# Fitting a minibinder to a DUF488 domain-containing protein

How do you cover a protein surface where aromatic rings sit among hydroxyls and charges of both signs? Nonpolar groups tend to benefit from burial, while polar groups need new partners for the water they lose. That is the problem posed by our target, a DUF488 domain-containing protein.

Here is the target: MTVRTTYFGGLNSSFEPADGDAVFGVVRYPQDFVERITNRNIPAVAPPEELLNAYKTVQEAAGDNGEPNPAAIAWNSVDFERRYRQHLERAGPQEVIGELTDRARDRDIWLVCWEKDARWCHRRLLADAVVAQLEDVEIVHHPDPSTIPVDTGDDDPDTDDDPDATLTDFAGSEAGGA

And here is our starting minibinder, 67 residues long: MKLYTREEAAKMTEAELRAYFRSLQENGHSDESEYVKGVMDQLFERLTEEQFDDFQEKELKKMDGYQ

Here is the predicted structure of the unmutated complex.
């Protein structure tokens, strides 16, 4: 059995669930079409509102300034990974993880959100939490993040090894929400 | 700003829908807005995957509530 992740733009296009697969949206505020293309949307495992707002503030500012990969900047700046994992430890999310784990025992499941690149999406971390309670279950992200170009922006093309300064440049302290 | 029903949005071209989405966003409408939902239904159904990726990158990521 496989836990699969994708994004709404690719679902039923490049990435088609098989018959019998269970498809779950994992976003806080689904649009109406989400109900047509998923079995259920589960806001309890979406990012908490304050984390989502902090992330979007930095992402928008980075994008408006022409920064390469605004999602990566926002993800790192607000400490998204640690804060989201803390959210998953709460009782509500833990109950959902148990339900997803149960579904994944006898069928492929799909966890679907907005971001194309799973590296900058909570769906990757949620998939990790689900399979952590299973044996012989694999995770597949659609699209595979290794096929998505990484744009570091400040590096010269074809420079062999210069990334450390870039990470420290993004280690801005607390990104304030709004 | 002028607000359109779902039926009126369904008659818009892609370019009109994207301009209207931007106007909704700029006027403080969030992803909970029925007007945003009407536009999103049309864009999701009409755009190719590549066009939707472009829309997400340029417009959708700015909307309140989008993750």
């Amino acid at each position: 059995m496989t836990v699969r992740t994708t994004y709404f733009g690719g679902l039923n296009s490049s990435f088609e669930p098989a018959d019998g697969d269970a498809v779950f949206g994992v976003v806080r505020y689904p649009q109406d079409f989400v109900e047509r293309i998923t079995n259920r949307n589960i806001p309890a495992v979406a990012p908490p509102e304050e984390l989502l707002n902090a992330y979007k503030t930095v992402q928008e500012a980075a994008g408006d300034n022409g920064e390469p990969n605004p999602a990566a900047i926002a993800w790192n700046s607000v400490d998204f990974e640690r804060r989201y994992r803390q959210h998953l430890e709460r009782a509500g999310p833990q109950e959902v993880i148990g339900e997803l784990t149960d579904r994944a025992r006898d069928r492929d499941i799909w966890l679907v959100c907005w971001e194309k690149d799973a590296r900058w999406c909570h769906r990757r971390l949620l998939a990790d939490a689900v399979v952590a309670q299973l044996e012989d279950v694999e995770i597949v992200h659609h699209p595979d993040p290794s096929t998505i170009p990484v744009d570091t922006g400040d590096d010269d093309p074809d420079t062999d090894d210069d990334p450390d300064a870039t990470l420290t440049d993004f280690a801005g302290s607390e990104a304030g929400g709004a | 700003m002028k607000l359109y029903t779902r039926e009126e949005a369904a008659k818009m071209t892609e370019a009109e829908l994207r301009a209207y989405f931007r106007s909704l966003q700029e006027n403080g409408h969030s992803d909970e807005s029925e007007y945003v939902k009407g536009v999103m239904d049309q864009l999701f159904e009409r755009l190719t995957e590549e066009q939707f990726d472009d829309f997400q990158e340029k417009e959708l990521k700015k909307m309140d509530g989008y993750q």

Every structure we discuss, and every verdict on whether binding rises, falls or holds, is computed rather than measured. Each design is made from the best one so far, the working design, and compared with it. Substitutions are always in the binder.

## 1. Position 52

For binding to the target, F to N at position 52 is predicted to be very harmful. In the starting design, F52 sits on the binder's fourth helix and rests against the target's W114. With the small, polar asparagine, the binder cannot be placed reliably, so we have no new contacts to read. The loss of a nonpolar ring is a plausible cause. We keep the starting design.

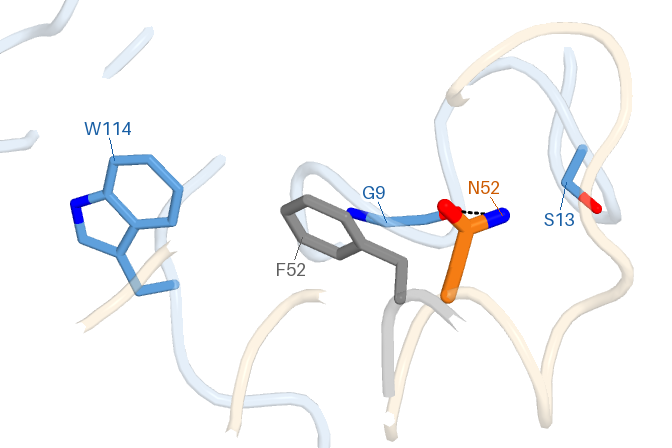
F to N at position 52, with the old side chain in gray, the new one in orange, and target residues G9, S13 and W114 in blue. Throughout, dashed lines are the polar contacts of just the one model drawn; only those that persist from model to model count as bonds in the text.

## 2. Position 52

Note that F to W at position 52 is expected to strengthen the complex greatly. Where phenylalanine meets the target's W114, tryptophan lies against its G9 and F33. Glycine leaves the backbone exposed, and the broader ring probably covers that surface better.

Elsewhere, the binder's E49 settles against target S13 and its Q67 gains a backbone hydrogen bond with target W114, although its K37 loses a salt bridge to target D32. This becomes the working design.

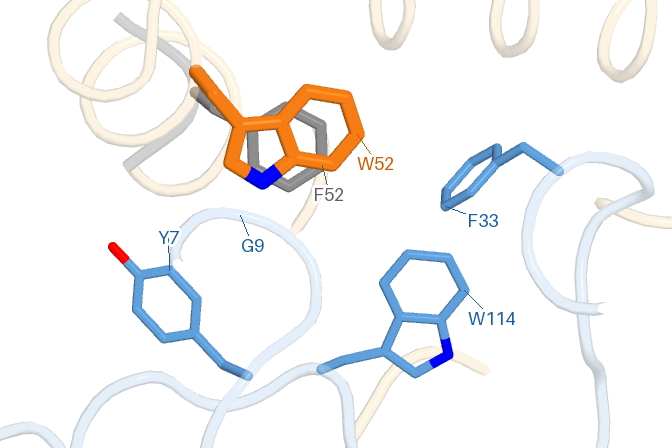
F to W at position 52, with target residues Y7, G9, F33 and W114.

## 3. Positions 44 and 53

So, F to Y at position 44 together with D to N at position 53, versus the working design: the variant is predicted to bind far more weakly. On the third helix, Y44 retains phenylalanine's contacts with target F8, F33 and I37 and adds a hydrogen bond to the F8 backbone. On the fourth, N53 still hydrogen-bonds to target Y7, but the neutral amide gives up the salt bridge to target K116.

The missing charge may be responsible, or the cost of burying a hydroxyl; this pair cannot tell us which. We keep neither.

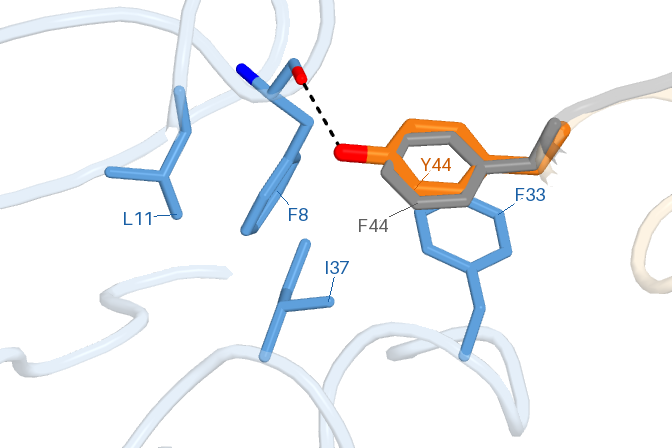
F to Y at position 44, with target residues F8, L11, F33 and I37.

## 4. Positions 49 and 67

For binding, E to N at position 49 with Q to Y at position 67 is computed to be harmful. E49, on the fourth helix, hydrogen-bonds to the target's Y7, S13 and S14. The shorter asparagine holds Y7 and finds the backbone of target G9, but lets go of both serines.

At the binder's tail, Q67 touches target L52 and Y55 and hydrogen-bonds to the backbone of target W114 and W120. Tyrosine trades these for target E115. Either trade could be the costly one, and the working design stands.

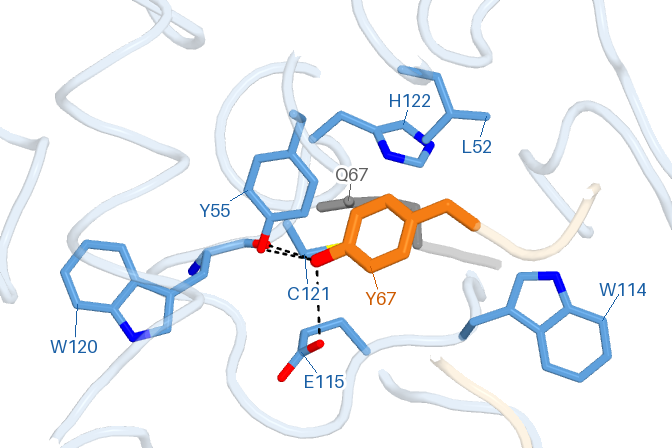
Q to Y at position 67, with target residues including L52, Y55, W114, E115 and W120.

## 5. Position 41

Note that D to H at position 41 is expected to weaken the complex. On the third helix, D41 lies near a like charge, target D32, but also forms a salt bridge with target R36. Histidine only grazes R36 and F33 of the target, and the binder's W52 slips off F33. Apparently the salt bridge is worth more than relief from the repulsion. We keep D41.

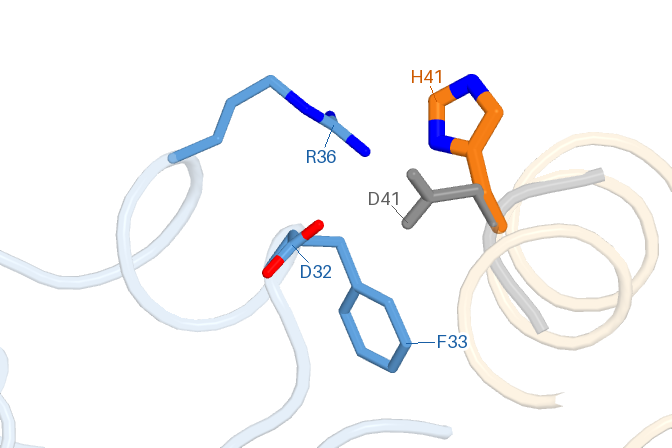
D to H at position 41, with target residues D32, F33 and R36.

## 6. Position 52

So, W to Q at position 52 versus the working design: predicted binding is far weaker. We remove the ring that covers target G9 and F33, and no trustworthy arrangement of the complex emerges. As with asparagine, a polar amide seems a poor replacement for an aromatic surface. W52 stays.

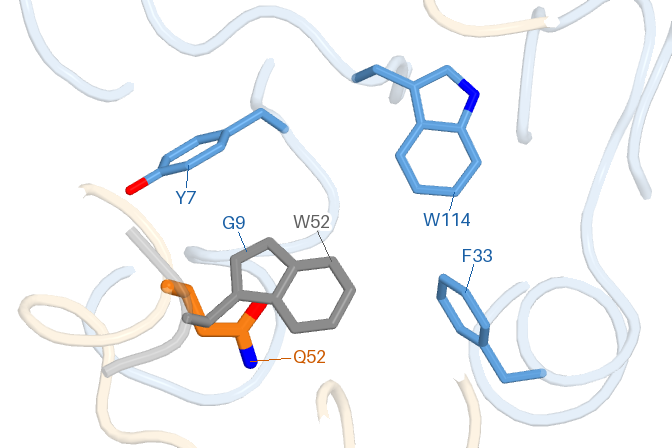
W to Q at position 52, with target residues Y7, G9, F33 and W114.

## 7. Positions 14 and 65

For binding to the target, E to I at position 14 with G to S at position 65 is predicted to be beneficial. Position 14, on the second helix, makes no lasting contact with the target before or after. In the tail, G65 brushes target Y29 and L52, whereas S65 brushes target K56.

These contacts do not explain the gain, and we cannot credit either substitution alone. Both join the working design.

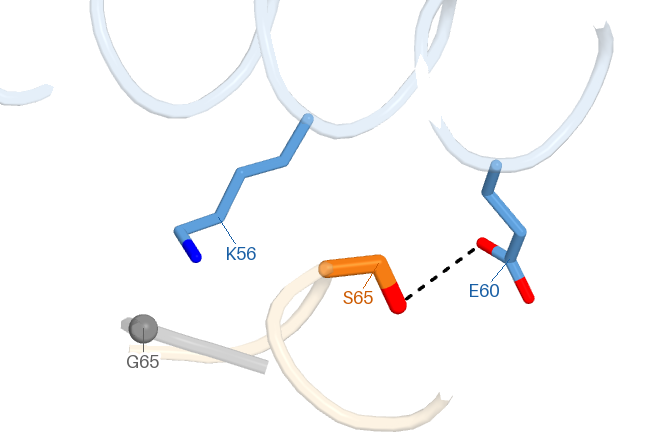
G to S at position 65, with the old binder laid onto the new pose, beside target residues K56 and E60.

## 8. Position 45

Note that E to D at position 45 is expected to leave the complex about as stable as before. Both acids reach from the third helix to form a salt bridge with target R36. The long, flexible arginine can presumably accommodate the shorter partner. We stay with E45.

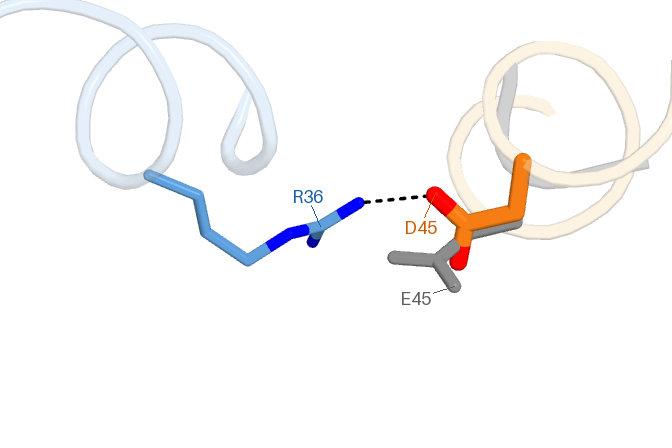
E to D at position 45, with target residue R36.

## 9. Position 40

So, M to F at position 40 versus the working design: the variant is modelled as the weaker binder. M40, on the third helix, nestles against target Q31 and W114. Phenylalanine keeps both and adds target F33, so the contacts alone do not explain the decline. Perhaps a flexible chain fits this space better than a rigid ring. We keep M40.

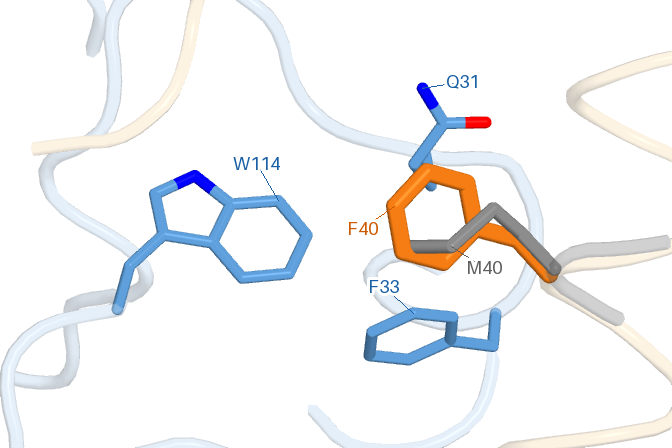
M to F at position 40, with target residues Q31, F33 and W114.

## 10. Position 52

For binding, W to V at position 52 is computed to be very harmful. In the current working design, W52 spans the target's G9, F33 and W114, while valine reaches only G9. The binder's F44 also exchanges target I37 for W114. Since valine is nonpolar too, we can infer that this position needs size as well as hydrophobicity. Tryptophan remains.

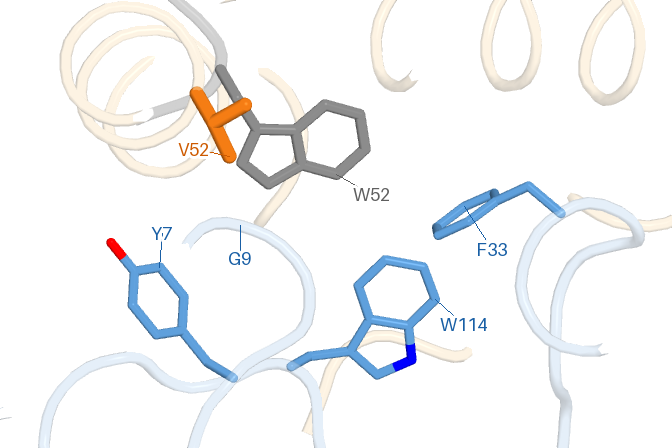
W to V at position 52, with target residues Y7, G9, F33 and W114.

## 11. Position 44

Note that F to W at position 44 is expected to leave binding essentially unchanged. Either ring sits against the target's F8, F33 and I37. This nonpolar patch seems to have room for a larger aromatic group without rewarding it. We carry on with F44.

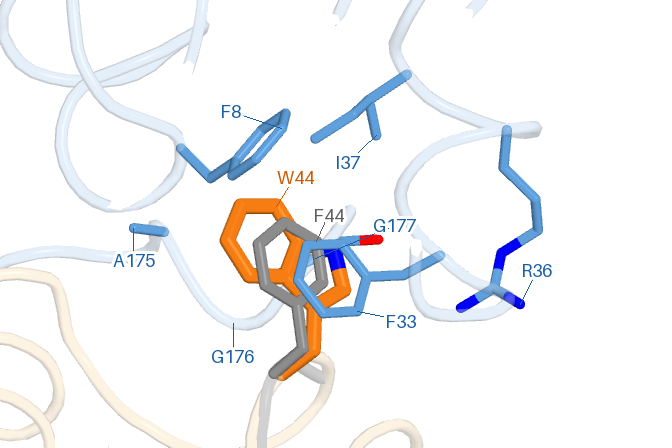
F to W at position 44, with the old binder laid onto the new pose, beside target residues including F8, F33, R36 and I37.

## 12. Position 53

So, D to G at position 53 versus the working design: the variant is predicted to bind far more weakly. D53 lies against target Y7 and K116, with a hydrogen bond to the first and a salt bridge to the second. Glycine has no persistent target contact, and its flexibility may also loosen the helix.

This time position 53 changes alone, which supports, without proving, the idea that losing its charge hurts design 3. D53 stays.

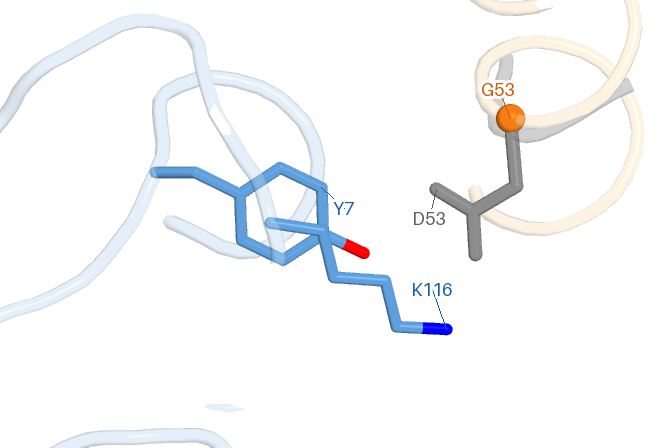
D to G at position 53, with target residues Y7 and K116.

## 13. Position 65

For binding to the target, S to T at position 65 is predicted to be inconsequential. Serine skims target K56, and threonine skims both K56 and Y29. With such light contact from a loop, an extra methyl group probably has little to offer. We retain S65.

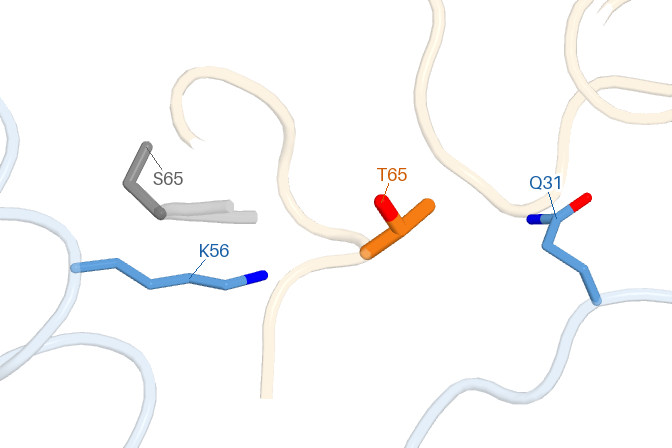
S to T at position 65, with the old binder laid onto the new pose, beside target residues Q31 and K56.

## 14. Position 64

Note that D to G at position 64 is expected to leave the strength of the complex much the same. In the tail, D64 uses its backbone to hydrogen-bond to target K56, while glycine makes only glancing contact with target N53 and K56. That bond appears dispensable here, but with nothing gained, we keep D64.

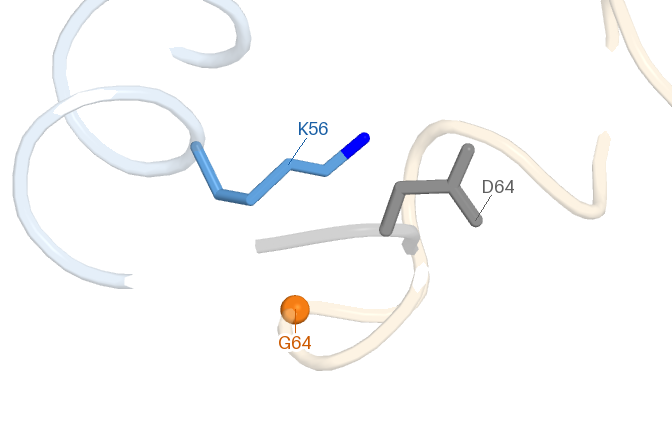
D to G at position 64, with the old binder laid onto the new pose, beside target residue K56.

## 15. Positions 37 and 49

So, K to N at position 37 with E to Y at position 49, versus the working design: computed binding is far weaker. On the third helix, N37 replaces lysine's salt bridge to target D32 with a hydrogen bond to that residue's backbone, and leans on target Q31 and D32. Y49 merely rests against target S13, giving up glutamate's hydrogen bonds to Y7, S13 and S14. The binder's E45 also loses its salt bridge to target R36.

Both designs that replace E49 fare worse, suggesting that this cluster of hydroxyls suits a carboxylate, although neither isolates the position. We keep neither substitution.

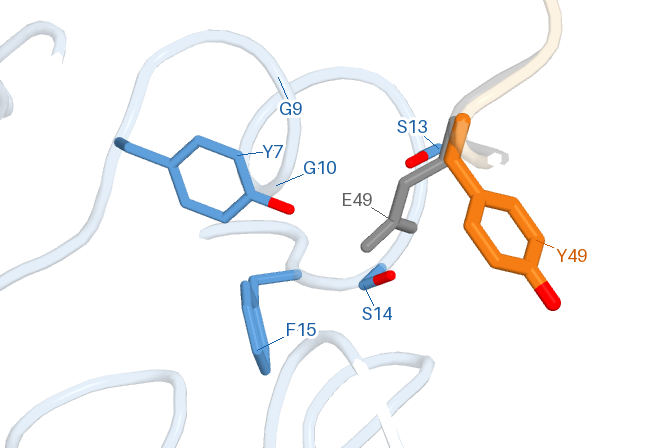
E to Y at position 49, with target residues including Y7, G10, S13 and S14.

## 16. Position 31

For binding to the target, D to M at position 31 is predicted to be beneficial. This loop residue hydrogen-bonds to target Q31 through its backbone, and the bond survives the substitution. Methionine adds packing against target Q31 and W114, plausibly because a flexible, nonpolar chain is easier to bury there than a charge.

Elsewhere, the binder's E32 meets target Y29, while target K56 gains a hydrogen bond to the binder's K62 backbone and a salt bridge with its D64. We carry M31 forward.

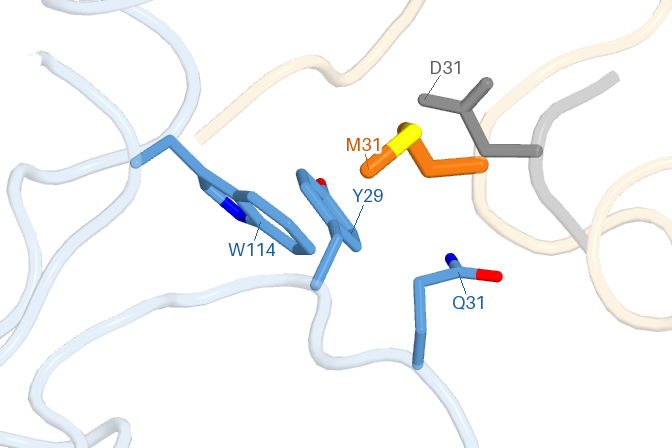
D to M at position 31, with target residues Y29, Q31 and W114.

## What this target wants from a binder

Design 16 is the best overall. It carries I14, M31, W52 and S65, its interface is modelled with confidence, and it is predicted to bind far better than the start.

Here is its sequence: MKLYTREEAAKMTIAELRAYFRSLQENGHSMESEYVKGVMDQLFERLTEEQWDDFQEKELKKMDSYQ

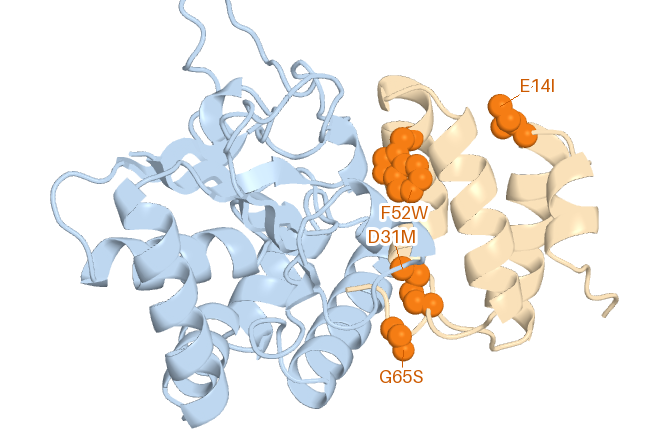
The whole final complex, with the target in pale blue, the binder in pale orange, and side chains that differ from the start as orange spheres.

The predictions favor a nonpolar core built around a large aromatic ring at binder position 52, where tryptophan covers the target's G9, F33 and W114. Around it, they favor methionine at positions 31 and 40, against target Q31 and W114, and accept phenylalanine or tryptophan at 44.

They also favor well-placed acids: aspartate at 53 for target Y7 and K116, and aspartate at 41 with either acid at 45 for target R36. Glutamate at 49 appears to suit target Y7, S13 and S14, though that evidence comes from paired substitutions. I14 and S65 are favored as a pair, for reasons that remain unclear, and the tail tolerates glycine at 64 or threonine at 65.

What should we avoid? The predictions argue against small or polar side chains at 52, phenylalanine at 40, and removing the acids at 41, 53 and probably 49.